Changes to an antibody Fv against a cupin type-2 domain-containing protein

The target is a cupin type-2 domain-containing protein from Candidatus Rokubacteria bacterium: MLEETDRQIDNARVRVTRHRLAPGAHTGFHRHECDYVVVPVTAGRMRTVEGGKELFSDLSSGVAYFRPAGVEHDVFNSGDQELVFVEVEIIR

The starting Fv, numbered sequentially along its heavy (H:) and light (L:) chains, with target residues left unprefixed below: VH: EVQLVQSGAEVKKPGASVKVSCKASGYTFTIFPIYWVRQAPGQGLEWIGEIEPQNGNANFNEKFKSRATLTVDTSTSTAYLELSSLRSEDTAVYYCARLHPTSYWGQGTLVTVSS VL: DIQMTQSPSSLSASVGDRVTITCKASQNVRDRLAWFQQKPGKAPKGLIYSASRLYSGVPSRFSGSGSGTDFTLTISSLQPEDFATYYCQQLKSYPFTFGQGTKVEIK

Co-folded model of the target and the binder:
């Protein structure tokens, strides 16, 4: 299954996208061309495949984190509940 | 060195089933989805589906969903495509692939369906 | 399904020519676009991922551009080994559809 996305803001400074992943859904492999902030809307568990390796993370609602431009990965909802997060890309 | 090695050519009659294998080596099999693609003679590429070896979840092109089964055997690092109720238009070369972070493709498996 | 339409269907060009192939998606696929090269009797080979990123080992004469619905593959100086059929593929939404292909023939 693939994620559902909703572009909420798209301007010269920021690009904001809400990501919705059903259990077992994933983003598909992609590259981030901008620095970005992830803001979890729901708590949940995700599996990130990056650089030939996998990492499991627990997300807490409202606990944001930063990732640099150049990240290439595929992100899977490895929990049993819907996972929703917002990505804020910083345009330079 | 990453390799995807597929099973050999098959000749089938209409109504039969075929099972194509794709053995992976050179990487941790469970991390990456395996894609299946086919190409009929003289035609373009057609996506069949993908399977996540981690959990066995498969996603299909709706065109194939009623007749196609994707499975994995993680103990042998092998993915399988089974296509049932074969028809002449299923004659094609079938490929497995891992597209990311680097594109690796199996050598292809010709399946010929003829009466 | 997202339809991918390539232009042209075929072309003939000379060694050294700049070749441009376009791919148009029926819906916005952002940058989830790949290009493949296929020679007769061989498996496809990845050239470009994420619309503009070269796969490792792909010669720098290949480049990709575009986002959204309109994409371009460019070969800056065509070489004899570039005789092949080229396919785009969108990787945004299932099914991950391919374009119909563009056959490049050496004049």
């Amino acid at each position: 299954m693939l994620e559902e996305t909703d572009r909420q803001i798209d301007n010269a400074r920021v690009r904001v996208t809400r990501h919705r992943l059903a259990p077992g859904a994933h983003t598909g492999f992609h590259r981030h061309e901008c620095d970005y902030v992830v803001v979890p809307v729901t708590a949940g568990r995700m599996r990130t495949v990056e650089g030939g390796k996998e990492l499991f993370s627990d997300l807490s609602s409202g606990v944001a984190y930063f990732r640099p431009a150049g990240v290439e990965h595929d992100v899977f909802n490895s929990g049993d509940q819907e996972l929703v997060f917002v990505e804020v890309e910083i345009i330079r | 060195e990453v390799q995807l090695v597929q099973s050999g050519a098959e000749v089938k009659k209409p109504g039969a089933s075929v099972k194509v294998s794709c053995k992976a080596s050179g990487y941790t099999f469970t991390i990456f989805p395996i894609y299946w693609v086919r190409q009929a003679p003289g035609q373009g590429l057609e996506w069949i589906g993908e399977i996540e070896p981690q959990n066995g979840n498969a996603n299909f092109n709706e065109k194939f969903k009623s007749r196609a089964t994707l499975t994995v055997d993680t103990s042998t690092s092998t993915a399988y495509l089974e296509l049932s109720s074969l028809r002449s238009e299923d004659t094609a070369v079938y490929y497995c692939a891992r597209l990311h972070p680097t594109s690796y493709w199996g050598q292809g498996t010709l399946v010929t369906v003829s009466s | 399904d997202i339809q991918m339409t390539q232009s042209p269907s075929s072309l003939s060009a000379s060694v050294g020519d700049r070749v441009t192939i376009t791919c148009k998606a029926s819906q916005n696929v952002r940058d989830r676009l790949a290009w493949f090269q296929q020679k007769p009797g061989k498996a496809p080979k990845g050239l470009i991922y994420s619309a503009s990123r070269l796969y490792s080992g792909v010669p720098s004469r290949f480049s990709g551009s575009g986002s959204g619905t309109d994409f371009t593959l460019t070969i800056s100086s065509l070489q004899p080994e570039d005789f092949a059929t080229y396919y785009c593929q969108q990787l945004k939404s299932y099914p991950f559809t391919f374009g119909q292909g563009t056959k490049v023939e050496i004049k």

Nothing here is assayed; all structures and effects on binding are a model's predictions.

Trial 1 makes H:P33L in CDR-H1 of the starting design, and the predicted effect on binding is favorable. H:Pro33 only grazes Asp74 and Phe76, whereas leucine rests against Phe76. Nearby, H:Glu52 gains a salt bridge to Arg47. The longer nonpolar side chain probably reaches an aromatic surface that proline leaves mostly uncovered. This variant becomes the template, the best design so far, on which further changes are made.

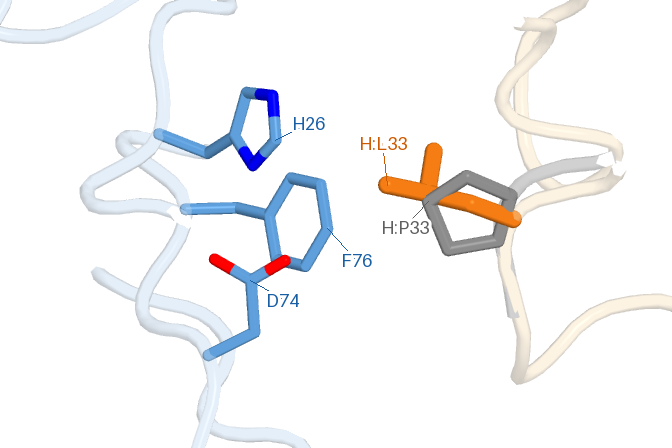
H:P33L with target His26, Asp74 and Phe76, showing the old side chain in gray, the new in orange and target residues in blue. Dashes in these pictures mark polar contacts in a single prediction; the discussion ignores those that don't recur across predictions.

Trial 2 is H:I31K, also in CDR-H1, and binding to the target probably deteriorates sharply. H:Ile31 lies against Val49, Lys53 and Glu54, and its backbone hydrogen-bonds to Arg47. With lysine, the model cannot place the Fv reliably. A plausible reading is that the patch suits a compact nonpolar group, and that a positive charge sits poorly near Arg47 and Lys53. The template keeps isoleucine.

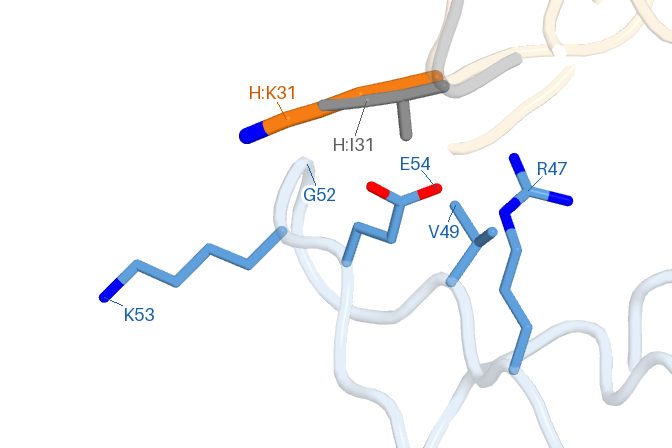
H:I31K with target Arg47, Val49, Gly52, Lys53 and Glu54.

Trial 3 combines L:S93D/L:Y94N in CDR-L3. From what the model says, the pair likely diminishes binding greatly. L:Ser93 hardly reaches Leu2, but L:Tyr94 covers Met1 and Leu2 and hydrogen-bonds to His26. No dependable binding arrangement emerges for the variant. Losing the ring is the natural suspect, since asparagine is shorter and more polar, though the aspartate may contribute. Neither change is kept.

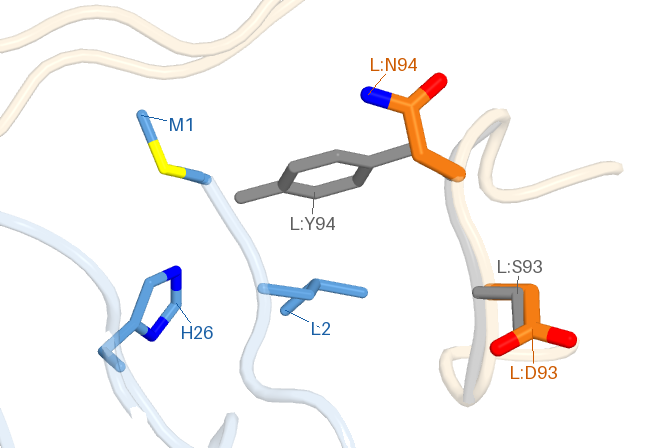
L:S93D/L:Y94N with target Met1, Leu2 and His26.

Trial 4 pairs L:D31S in CDR-L1 with L:S93R in CDR-L3, and the prediction places it above the template. L:Asp31 sits near the similarly negative Glu33, while the serine replacing it has no lasting target contact. L:Arg93 only brushes Leu2, as L:Ser93 does. Relief of repulsion is a reasonable explanation, but the changes are not tested apart, so neither can take the credit. Both enter the template.

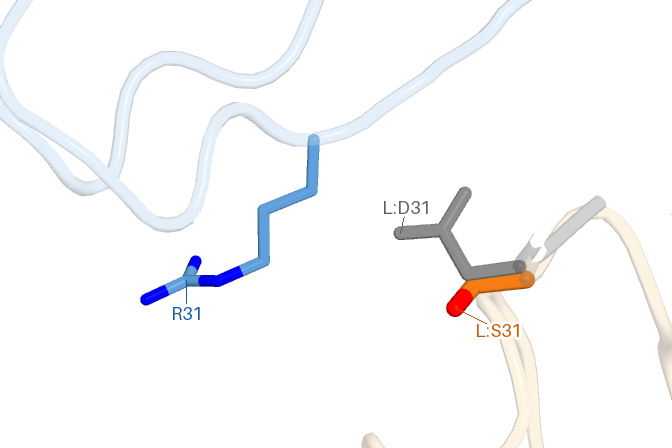
L:D31S, one change of the pair, with target Arg31.

Trial 5 is L:R30S in CDR-L1, which roughly ties with the template on predicted affinity. L:Arg30 lies close to the positive Arg7, and serine removes that pairing without forming a stable contact of its own. The repulsion may be weak, as it often is between flexible side chains with access to water. The template retains arginine.

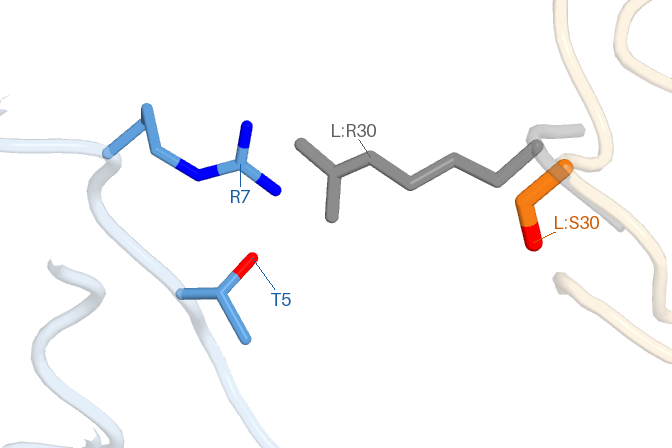
L:R30S with target Thr5 and Arg7.

Trial 6 makes H:I31R, and the computed effect is strongly unfavorable. Isoleucine's fit against Val49, Lys53 and Glu54 gives way to a complex whose geometry is uncertain. Arginine could in principle pair with Glu54, but like lysine it brings a long, positive side chain to a patch that already has Arg47 and Lys53. That mismatch may explain both results. The change is dropped.

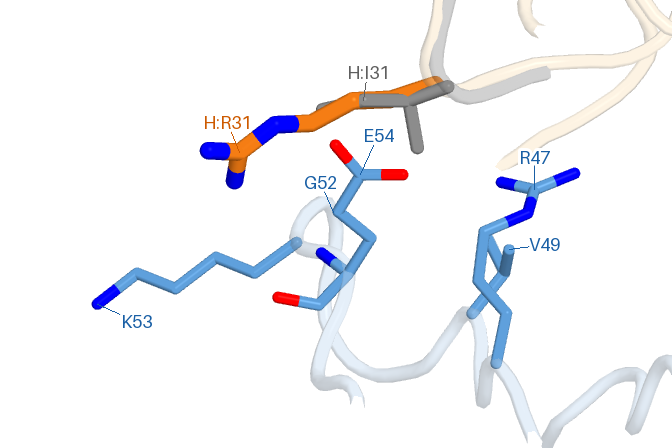
H:I31R overlaid on the template's pose, with target Arg47, Val49, Gly52, Lys53 and Glu54.

Trial 7 joins H:F32T/L:Y94N, and binding probably becomes much weaker. In the template, H:Phe32 of CDR-H1 rests on Val49 and Gly52, while L:Tyr94 engages Met1, Leu2 and His26. The variant exchanges both rings for small polar groups and has no trustworthy placement on the target. L:Y94N is shared with trial 3, which adds to the suspicion against it without isolating it. The template stands.

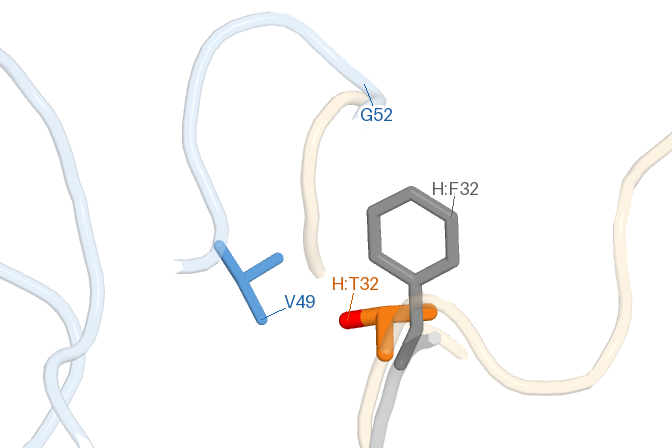
H:F32T from the paired variant, overlaid on the template's pose, with target Val49 and Gly52.

Trial 8 is H:I31A/H:H100N, which according to the model likely reduces binding severely. Alanine lacks most of the surface that H:Ile31 presents to Val49, Lys53 and Glu54. Asparagine lacks the ring that H:His100, in CDR-H3, sets against Phe29. The model cannot settle how this variant sits, and either loss of packing, or both, could be responsible. Both changes are discarded.

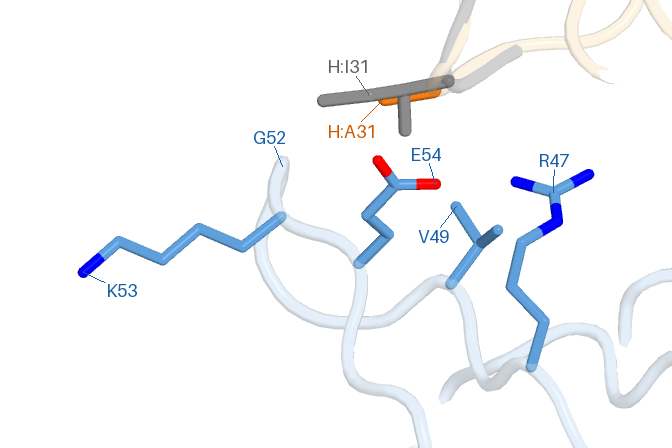
H:I31A from the paired variant, overlaid on the template's pose, with target Arg47, Val49, Gly52, Lys53 and Glu54.

Trial 9 makes L:F96W in CDR-L3, and the prediction puts it far below the template. L:Phe96 makes a nonpolar contact with Leu2; with tryptophan, the position of the Fv becomes uncertain. Aromatic character alone is evidently not enough. This position usually lies near the junction of the heavy and light domains, where a double ring may not fit. Phenylalanine stays.

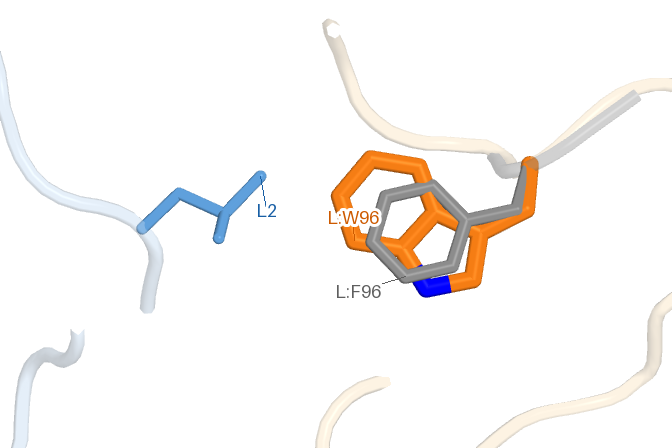
L:F96W overlaid on the template's pose, with target Leu2.

Trial 10 combines H:N59E in CDR-H2 with L:R53D in CDR-L2, and loses heavily to the template on predicted affinity. H:Glu59 keeps the asparagine's hydrogen bond to the Met1 backbone and adds packing there, and L:Tyr94 also gains a bond to that backbone. L:Arg53 lies against Arg31 despite their shared charge, whereas L:Asp53 forms a salt bridge with it. L:Tyr49, however, stops packing against Glu72. These mostly attractive contacts do not explain so large a drop. Neither change is carried forward.

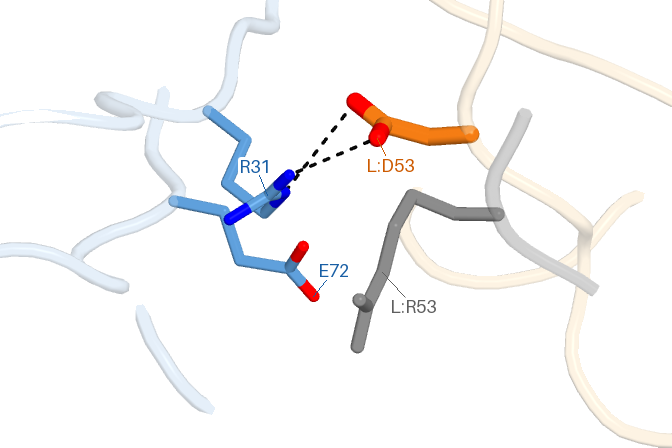
L:R53D, one change of the pair, with target Arg31 and Glu72.

Trial 11 makes H:E52D in CDR-H2, and the modelled effect is favorable. H:Glu52 leans on Arg47 and Phe76 and forms a salt bridge with Arg47. Aspartate gives up the packing but keeps the bridge, and the backbone of H:Thr30 gains a hydrogen bond to the same arginine. The shorter acid may hold Arg47 where the CDR-H1 backbone can better engage it. The change joins the template.

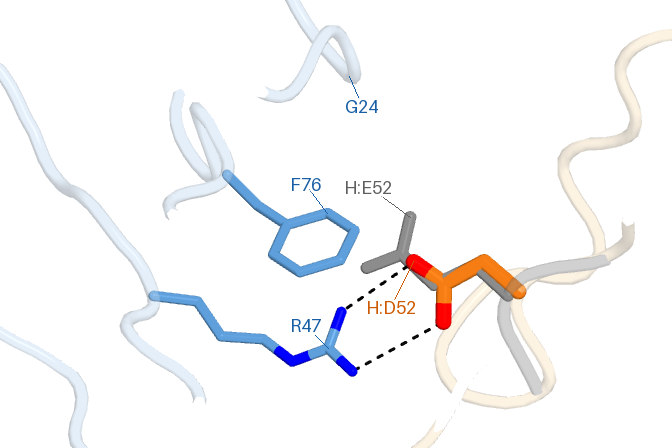
H:E52D with target Gly24, Arg47 and Phe76.

Trial 12 is H:I31W, and binding probably deteriorates. Tryptophan still lies against Lys53 and Glu54, but loses isoleucine's contact with Val49. The backbone hydrogen bonds to Arg47 from both this residue and H:Thr30 also disappear. The bulky ring seems to displace the loop, although the predicted cost is smaller than with lysine or arginine. Isoleucine remains.

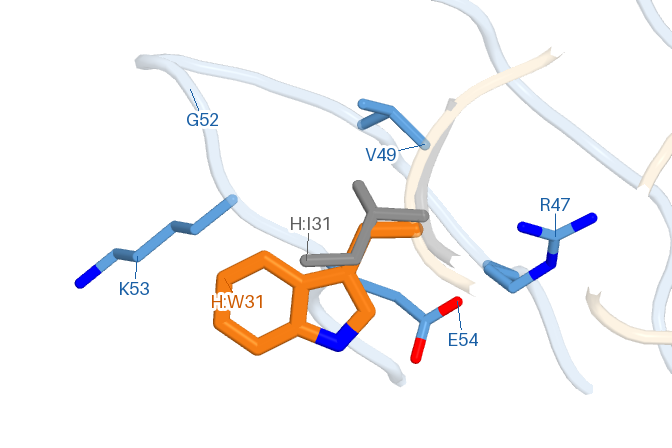
H:I31W with target Arg47, Val49, Gly52, Lys53 and Glu54.

Trial 13 pairs H:F32D/L:R53T, and the model suggests that binding is greatly diminished. H:Asp32 still meets Val49, but lacks phenylalanine's contact with Gly52 and puts a negative charge near Asp74. L:Thr53 scarcely reaches Arg31, against which L:Arg53 rests. H:Ile31 trades Val49 for Gly52, H:Pro101 picks up Gly51, and H:Thr30 loses its bond to Arg47. Repulsion and lost packing could both contribute, and the two changes cannot be separated. The template is unchanged.

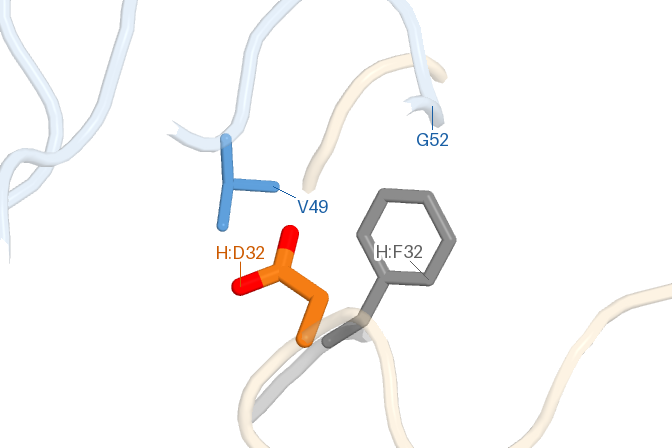
H:F32D, one change of the pair, with target Val49 and Gly52.

Trial 14 is L:Y49I/L:Y94G, which is computed to fall well below the template. The framework residue L:Tyr49 lies against Phe29 and Glu72 and hydrogen-bonds to the latter; isoleucine keeps only Phe29. Glycine leaves just a faint contact with Leu2 where L:Tyr94 engages Met1, Leu2 and His26. L:Ser50 now meets Arg31 and bonds to Glu72, and H:Asn59 settles against Met1. Meanwhile the H:Thr30 bond to Arg47, the L:Arg32 salt bridge to Glu3 and the L:Arg53 packing against Arg31 are lost. The gains apparently cannot replace two tyrosines that each supply packing and a hydrogen bond. Both changes are set aside.

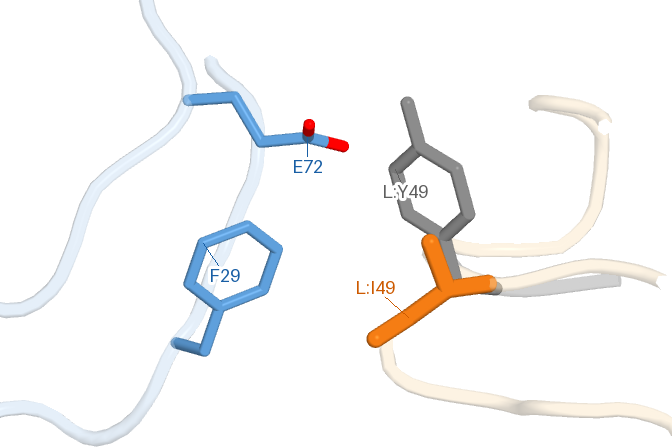
L:Y49I, one change of the pair, with target Phe29 and Glu72.

Trial 15 makes H:E50Q in CDR-H2, and the variant loses to the template on predicted affinity. H:Glu50 hydrogen-bonds to His26, while glutamine makes only marginal contact. The two side chains are almost the same size, so the difference probably lies in the carboxylate, a stronger hydrogen-bond acceptor than an amide. Glutamate is retained.

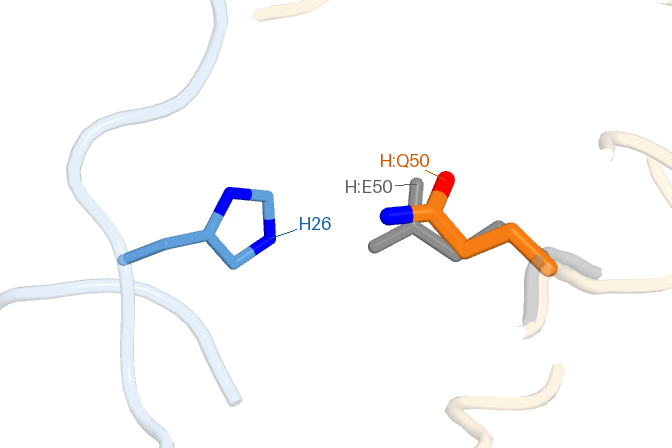
H:E50Q with target His26.

The best design overall carries H:P33L/H:E52D/L:D31S/L:S93R. It is predicted to bind far better than the starting Fv, and the model is confident of its interface. Its sequence is: VH: EVQLVQSGAEVKKPGASVKVSCKASGYTFTIFLIYWVRQAPGQGLEWIGEIDPQNGNANFNEKFKSRATLTVDTSTSTAYLELSSLRSEDTAVYYCARLHPTSYWGQGTLVTVSS VL: DIQMTQSPSSLSASVGDRVTITCKASQNVRSRLAWFQQKPGKAPKGLIYSASRLYSGVPSRFSGSGSGTDFTLTISSLQPEDFATYYCQQLKRYPFTFGQGTKVEIK

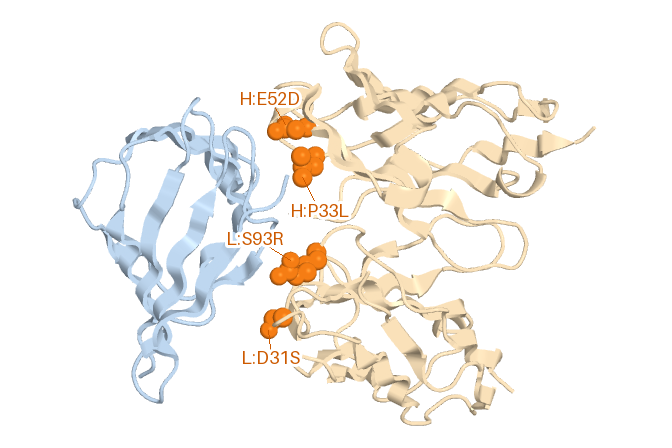
The whole final complex, with the target in pale blue, the Fv in pale orange and side chains that differ from the start as orange spheres.

Around the target's Arg47, Val49 and Phe76, the predictions favor a short acid beside closely fitting nonpolar residues. H:Asp52 pairs with Arg47, which also bonds to the backbones of H:Thr30 and H:Ile31. H:Leu33 covers Phe76, and H:Ile31 and H:Phe32 cover Val49 and the stretch from Gly52 to Glu54. Position H:31 does best as isoleucine, with positive or bulky replacements disfavored.

At Met1, Leu2 and His26, the predictions favor L:Phe96 over the larger tryptophan and a carboxylate at H:50 over an amide. They also support keeping L:Tyr94, along with L:Tyr49 and H:His100 against Phe29, although the evidence for these rings and for H:Phe32 comes only from paired changes.

Charge needs judging site by site. The favored design has a neutral L:Ser31 near Glu33, adopted together with L:Arg93, yet it tolerates L:Arg30 near Arg7 and L:Arg53 against Arg31. The predictions favor preserving the aromatic contacts and the bonds to Arg47 and His26, and give no support to removing every like-charge pairing for its own sake.